Side-chain changes in a minibinder modelled against RimM

A phenylalanine on an accessible strand of ribosome maturation factor RimM, from Winkia, offered a 79-residue minibinder both a backbone to pair with and an aromatic ring to rest against, just beside a strongly acidic loop. All structures and shifts in binding described here were predicted by computation, and none was measured.

Target sequence: MNDNLMRVGVIGPAKGLKGGAIVDVRTDSASARFAPGTVLQIDGNDYTVRSFYRSGKRWVVTFEEITTREEIEAMRGKVVSFDVSEEELDEGEFYASELEGLPIYDPQGNKLGSISGLEFGIGQDRLKVTTETGTFLVPFVKAIVQVDLQAERVVVDAPAGLLGD

Starting binder: QLSGNMSLLQAGEQLKRVIRARLRDRGRITTAERFEQIFARAFKAFLEFKKKNDLDPKRGLDQFVNNPKLFDKAILKAQ

Co-folded model of the target and the binder:
Amino acid sequence: MNDNLMRVGVIGPAKGLKGGAIVDVRTDSASARFAPGTVLQIDGNDYTVRSFYRSGKRWVVTFEEITTREEIEAMRGKVVSFDVSEEELDEGEFYASELEGLPIYDPQGNKLGSISGLEFGIGQDRLKVTTETGTFLVPFVKAIVQVDLQAERVVVDAPAGLLGD
Amino acid sequence: QLSGNMSLLQAGEQLKRVIRARLRDRGRITTAERFEQIFARAFKAFLEFKKKNDLDPKRGLDQFVNNPKLFDKAILKAQ
């Protein structure tokens, strides 16, 4: 039920000594499917794209997990697939790019400012929020932050002092 | 301690740091509550991997986080 693999390409000859390969691209969305950081599957194993670039008339891919020519040569001819379920995120997960720039409001609907950045932390992630009074770090927790991507807005119910008050 | 005496608590804390780094590399941000769910799933998978391979916590953690089929599946997929 959960194996939604879409074929995106075929591994061709190795290129270079550091695990790169020519790839025969089989998707109209190559820049998205082979973007650095994308997880692709080959023979049931996950590989993370490190780089994807054009060399002459051919495309070349490298993966974080494959660093030698010997390793990628063993994969020549194998199908590269994308698990389309990876584009679905659970409640409480977001792509950072979807949040940057979104307006923020208090629970009463007053606009407070916007998300100006993100800070990844040891124990929790935080949103950088810029208001008329300054820039503050807001803990990314359900009690304080509610994201509504459909409405393209974020509600921040900040405890006293969090936003400089 | 640095030897084979790494506790499961210490392994869990290190796993959290690695998960944070991997999510950051993928451009993903999470609420704290969602992160705890991801960690719980990953820690269960780590314990199963360590037991199956008869490894101490340190070696088990190192091998688990460097196995993308297991580690990335546990932390990046919506299932």
């Amino acid at each position: 039920m959960n194996d939604n693999l879409m074929r995106v390409g075929v591994i061709g000859p190795a290129k270079g000594l550091k695990g790169g390969a020519i790839v025969d691209v089989r998707t109209d969305s190559a820049s998205a499917r082979f973007a650095p950081g994308t997880v692709l599957q080959i023979d049931g194993n996950d590989y993370t794209v490190r780089s994807f670039y054009r060399s002459g008339k051919r495309w070349v891919v490298t993966f974080e997990e494959i660093t030698t020519r010997e390793e990628i040569e063993a994969m020549r001819g194998k199908v590269v697939s994308f698990d389309v379920s990876e584009e679905e995120l659970d409640e409480g997960e977001f792509y950072a790019s979807e949040l940057e720039g979104l307006p923020i409001y208090d629970p009463q609907g007053n606009k407070l400012g916007s998300i100006s950045g993100l800070e990844f932390g040891i124990g929790q992630d935080r949103l950088k929020v810029t208001t008329e009074t300054g820039t503050f770090l807001v803990p990314f927790v359900k009690a304080i932050v509610q994201v509504d991507l459909q409405a393209e807005r974020v509600v921040v119910d900040a405890p006293a002092g969090l936003l400089g008050d | 301690q640095l030897s084979g005496n790494m506790s499961l608590l210490q392994a869990g804390e290190q796993l959290k740091r690695v998960i944070r780094a991997r999510l950051r590399d993928r451009g993903r941000i999470t609420t704290a509550e969602r992160f705890e769910q991801i960690f719980a799933r990953a820690f269960k998978a780590f314990l199963e991997f360590k037991k199956k391979n008869d490894l101490d916590p340190k070696r088990g953690l190192d091998q688990f986080v460097n196995n993308p089929k297991l580690f990335d599946k546990a932390i990046l997929k919506a299932q």

In the starting model, binder I29 paired its backbone with that phenylalanine, target F94, and nestled among target F94, L118, F120, D125 and F140. Binder G27, T31 and A32 added backbone hydrogen bonds to target A96, G92 and F140, respectively. The binder's first helix reached target F120 to D125, while its second faced target D90 and E93. Each variant was made from, and compared with, the best binder so far, called the baseline.

Changing R to K at position 34 and K to A at position 69 left computed binding about the same. In the second helix, arginine had formed salt bridges with target D90 and E93; lysine kept the packing but bridged only to D90. Position 69, in the fourth helix, made no lasting contact either way. The bridge to target E93 therefore seemed dispensable.

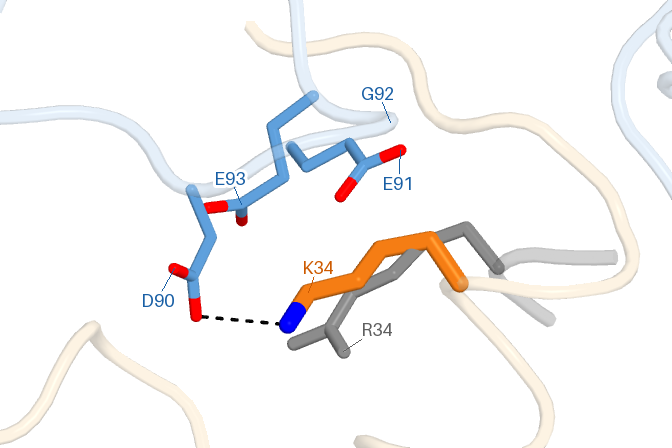
R to K at position 34, with the old side chain gray, the new one orange, and target D90, E91, G92 and E93 blue. These views use one predicted model apiece and draw its polar contacts as dashes; the text counts only contacts that most of the models share.

A to D at position 32 came out level in the prediction. At the start of the second helix, aspartate preserved the backbone bond to target F140, hydrogen-bonded to target Q124 and lay against target V141. The pose shifted, and binder T30 gained a hydrogen bond to target D125. The cost of stripping water from a carboxylate may have offset these additions.

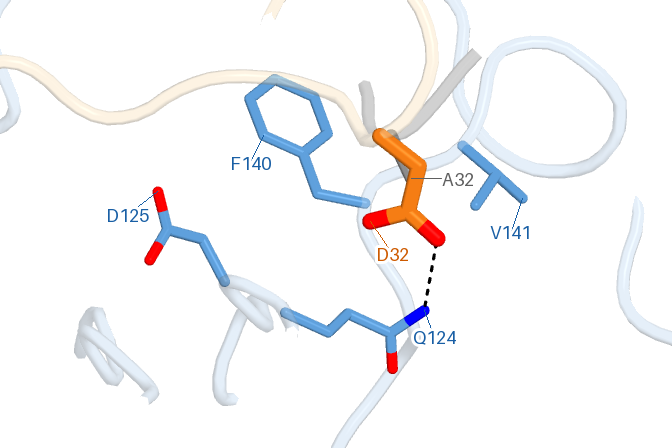
A to D at position 32, with target Q124, D125, F140 and V141.

T to H at position 30 with A to M at position 32 gave an equivalent predicted binder. Histidine, on the binder's strand, added a hydrogen bond to target E93, and methionine reached target V141. Both positions retained their backbone bonds, which perhaps mattered more than these side chains.

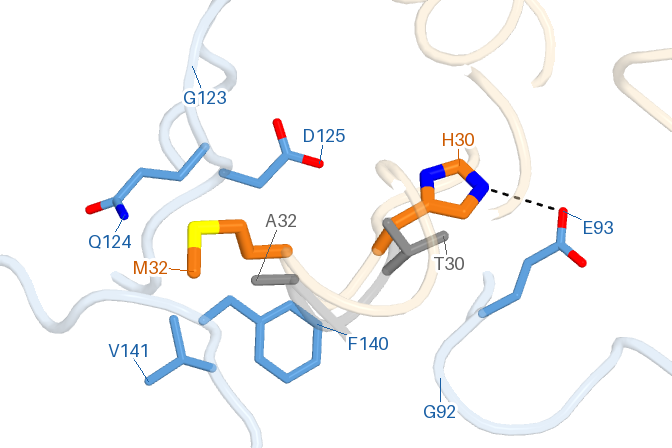
T to H at position 30 and A to M at position 32, with target residues including E93, D125, F140 and V141.

With R to D at position 24 and K to G at position 77, computed binding went down. Binder R24, in the first helix, had leaned on target F120, and binder K77, near the chain's end, had formed salt bridges with target D83 and E86. The variant could not be placed reliably. Aspartate is a poor partner for an aromatic face and glycine has no charged side chain, so either change could have contributed.

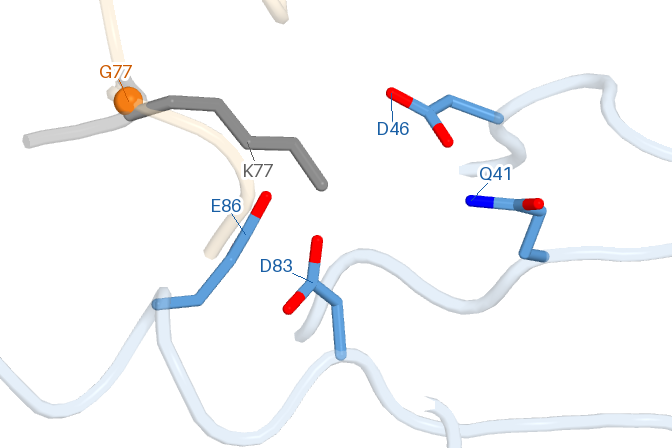
K to G at position 77, overlaid on the earlier pose, with target Q41, D46, D83 and E86.

E to D at position 33 with I to L at position 75 came out behind in the prediction. Binder E33, in the second helix, had lain along target V141 and K142 and hydrogen-bonded to the latter's backbone, whereas binder I75, in the fourth, only grazed target E93. The shorter aspartate may have fallen out of reach, but no dependable pose was available to check this.

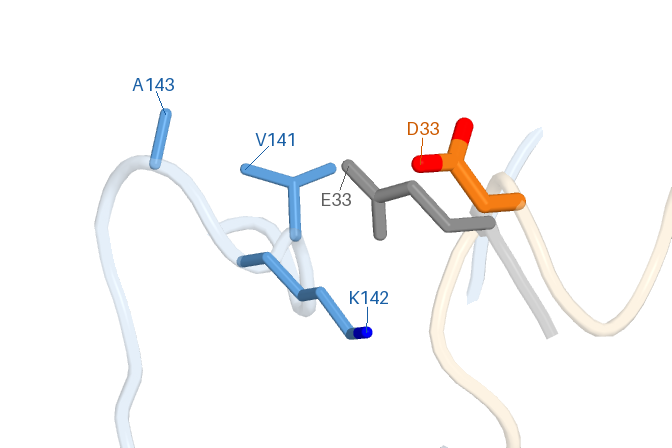
E to D at position 33, with target V141, K142 and A143.

Combining I to M at position 29 with E to K at position 33 made a far poorer predicted binder, whose placement was uncertain. Methionine replaced a branched, strand-favoring residue in the target's hydrophobic cluster, and lysine brought a positive charge to the position beside target K142. Both were plausible liabilities, and their effects could not be separated.

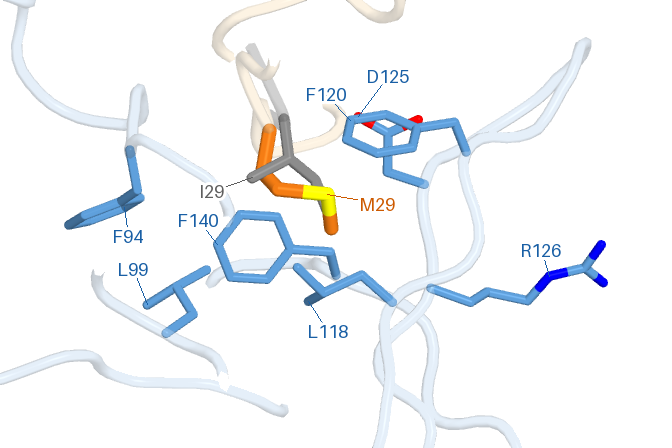
I to M at position 29, with target residues including F94, L118, F120 and F140.

A to D at position 32 together with R to A at position 34 sent computed binding sharply up. Aspartate again engaged target Q124 and V141. Alanine gave up the salt bridges to target D90 and E93 and touched only target G92. Nearby, binder T30 and T31 gained hydrogen bonds to target D125 and the G92 backbone, respectively, and binder R28 settled against target E93, although binder R20 lost its packing with target Q124. Because the aspartate alone had been neutral, the gain pointed to alanine, by itself or in partnership with it. A small side chain may have let the acidic loop seat better. Both changes entered the baseline.

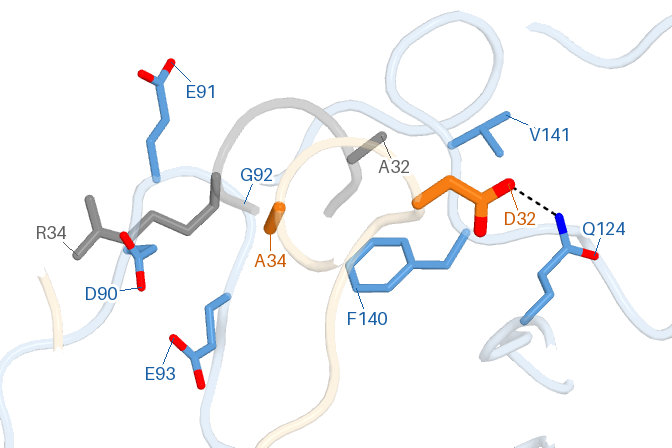
R to A at position 34 and A to D at position 32, with target D90 to E93, Q124, F140 and V141.

After R to I at position 20, computed binding fell steeply. From the first helix, arginine had touched target I122, hydrogen-bonded to the backbone of target G123 and formed a salt bridge with target D125. Isoleucine retained only the I122 contact, and binder T31 lost its new hydrogen bond. This site apparently needed arginine's long, charged reach as well as nonpolar packing.

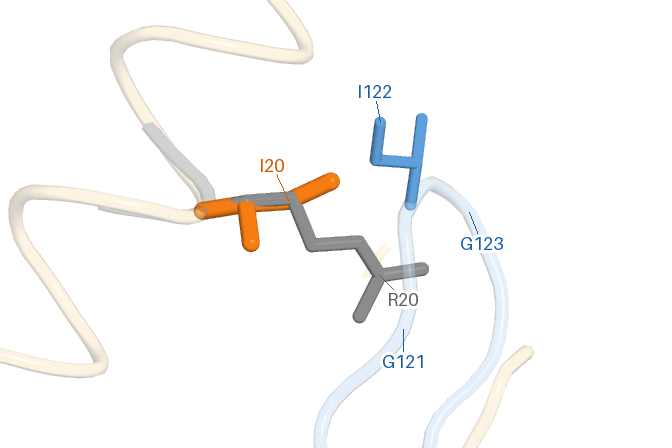
R to I at position 20, with the old binder overlaid on the new pose, beside target G121, I122 and G123.

The variant carrying I to Y at position 38 and P to Y at position 68 finished far behind in the prediction. Binder I38, in the second helix, had only brushed target D90 and E93, and binder P68, in the fourth, had no persistent partner. No trustworthy pose emerged, and such sparse contacts did not explain the loss, although crowding by the rings was possible.

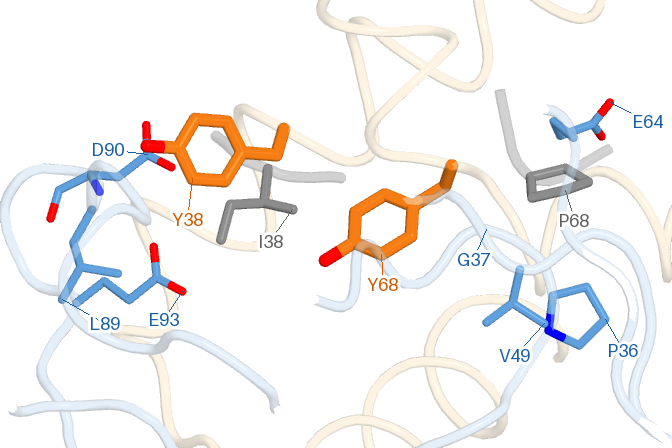
I to Y at position 38 and P to Y at position 68, overlaid on the earlier pose, with target residues including P36, D90 and E93.

R to Y at position 24 with E to F at position 33 yielded a much poorer predicted binder. Tyrosine still rested on target F120, but phenylalanine kept none of glutamate's hold on target V141 and K142. Binder R20 gained a hydrogen bond to the backbone of target G121, while binder T31 lost one to target G92. The contacts made position 33 the likelier cause, without isolating it.

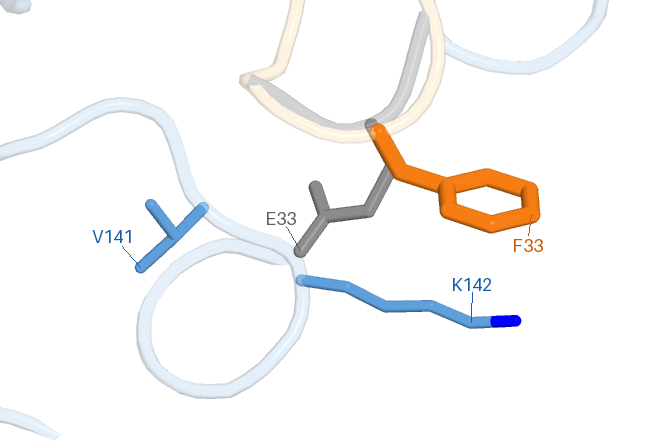
E to F at position 33, with target V141 and K142.

Changing R to P at position 24 and I to Q at position 75 lowered computed binding. Proline maintained contact with target F120, glutamine lost isoleucine's faint touch on target D90, and binder K77 no longer lay against target L89 and D90. Proline may have strained the first helix, or the loosened chain end may have been responsible.

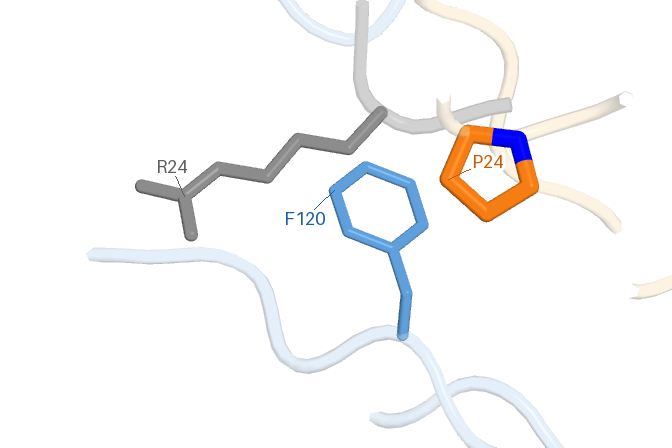
R to P at position 24, with target F120.

R to K at position 20 with A to E at position 34 came out far behind in the prediction, with no well-defined pose. Lysine kept the charge but lacked the guanidinium group suited to bonding with both target G123 and D125. Glutamate put bulk and negative charge where alanine had met target G92, inviting repulsion from the acidic loop. Either could account for the drop.

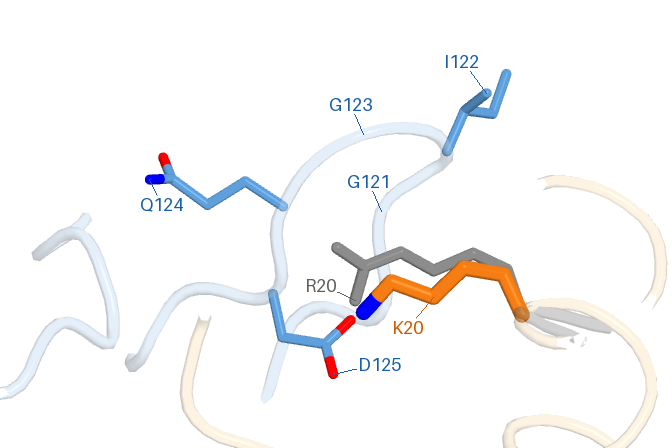
R to K at position 20, overlaid on the earlier pose, with target G121 to D125.

R to M at position 24 produced a better predicted binder and became the baseline. Both side chains rested on target F120, so no new contact explained the gain. Arginine had formed no salt bridge there, and methionine probably offered the ring a similarly flexible surface without an unpaired charge.

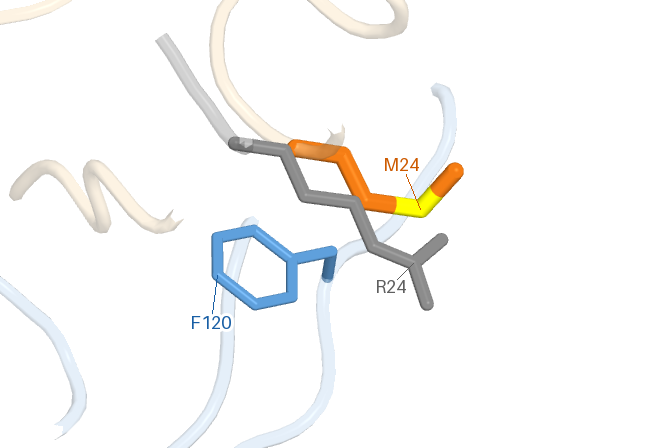
R to M at position 24, with target F120.

P to D at position 68 made no appreciable difference to computed binding. In this baseline, proline lay against target P36, while aspartate found no stable partner. That peripheral contact seemed to contribute little, and the baseline stood.

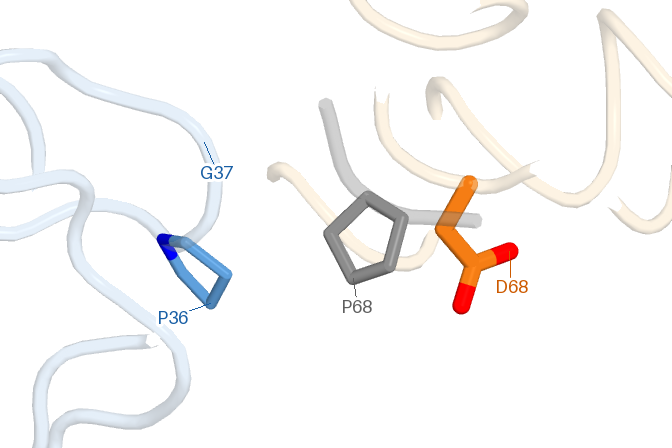
P to D at position 68, with target P36 and G37.

Pairing P to D at position 68 with I to V at position 75 put the variant ahead in the prediction. Aspartate just reached target S31, valine dropped the marginal contact with target D90, and binder R20 gained packing against target G123. Since aspartate alone had been neutral, valine or the combination was implicated, though these small contact differences gave no clear reason. Both changes were carried forward.

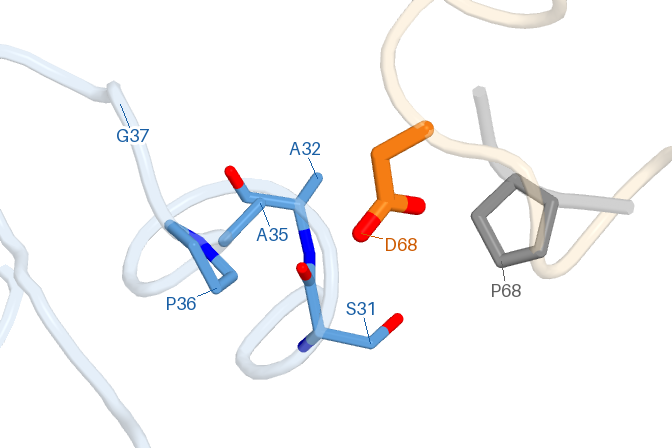
P to D at position 68, with target S31, A32, A35, P36 and G37.

With A to Q at position 34 and K to F at position 77, computed binding dropped greatly, and the binder's position became uncertain. Glutamine restored bulk beside target G92. Phenylalanine removed a lysine that had lain against target E88 and D90 and formed a salt bridge with the latter. Both changes plausibly suited the acidic loop poorly.

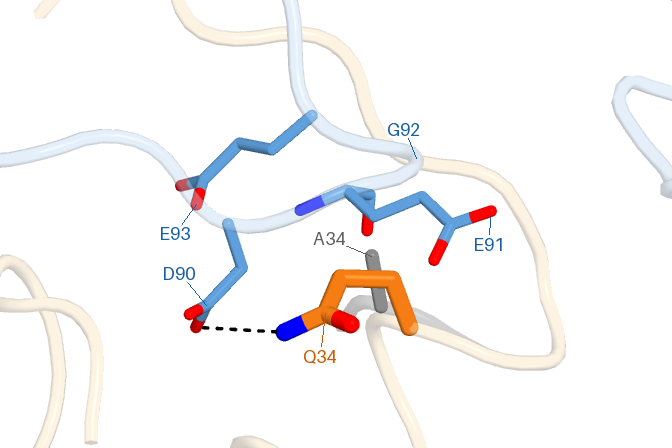
A to Q at position 34, with target D90, E91, G92 and E93.

The best design overall combined R to M at position 24, A to D at position 32, R to A at position 34, P to D at position 68 and I to V at position 75. It was a far better predicted binder than the start, with a confidently modelled interface.

Final binder: QLSGNMSLLQAGEQLKRVIRARLMDRGRITTDEAFEQIFARAFKAFLEFKKKNDLDPKRGLDQFVNNDKLFDKAVLKAQ

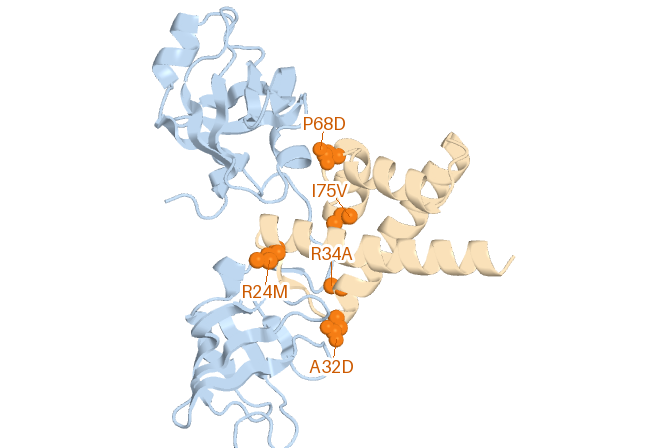
The final complex, with the target pale blue, the binder pale orange and side chains that differ from the start as orange spheres.

Taken together, the predictions favored a binder whose backbone from positions 27 to 32 hydrogen-bonded to the target, with a branched hydrophobic I29 among target F94, L118, F120 and F140. Around that core they favored arginine at position 20 for target G123 and D125, methionine at position 24 for target F120, and a small alanine at position 34 against target G92, accompanied by aspartate at position 32 for target Q124. Glutamate at position 33 held the backbone of target K142, and every variant replacing it fell behind, though always with a second change. Positive charge met the acidic loop through binder R28, which bridged to target E87 and E93, and binder R41 and K77, which bridged to target D90. The clearest change to avoid was trading the arginine at position 20 for a nonpolar residue. Paired changes also argued, less directly, against aspartate or proline at position 24, glutamate or glutamine at position 34, tyrosines at positions 38 and 68, and loss of the lysine at position 77.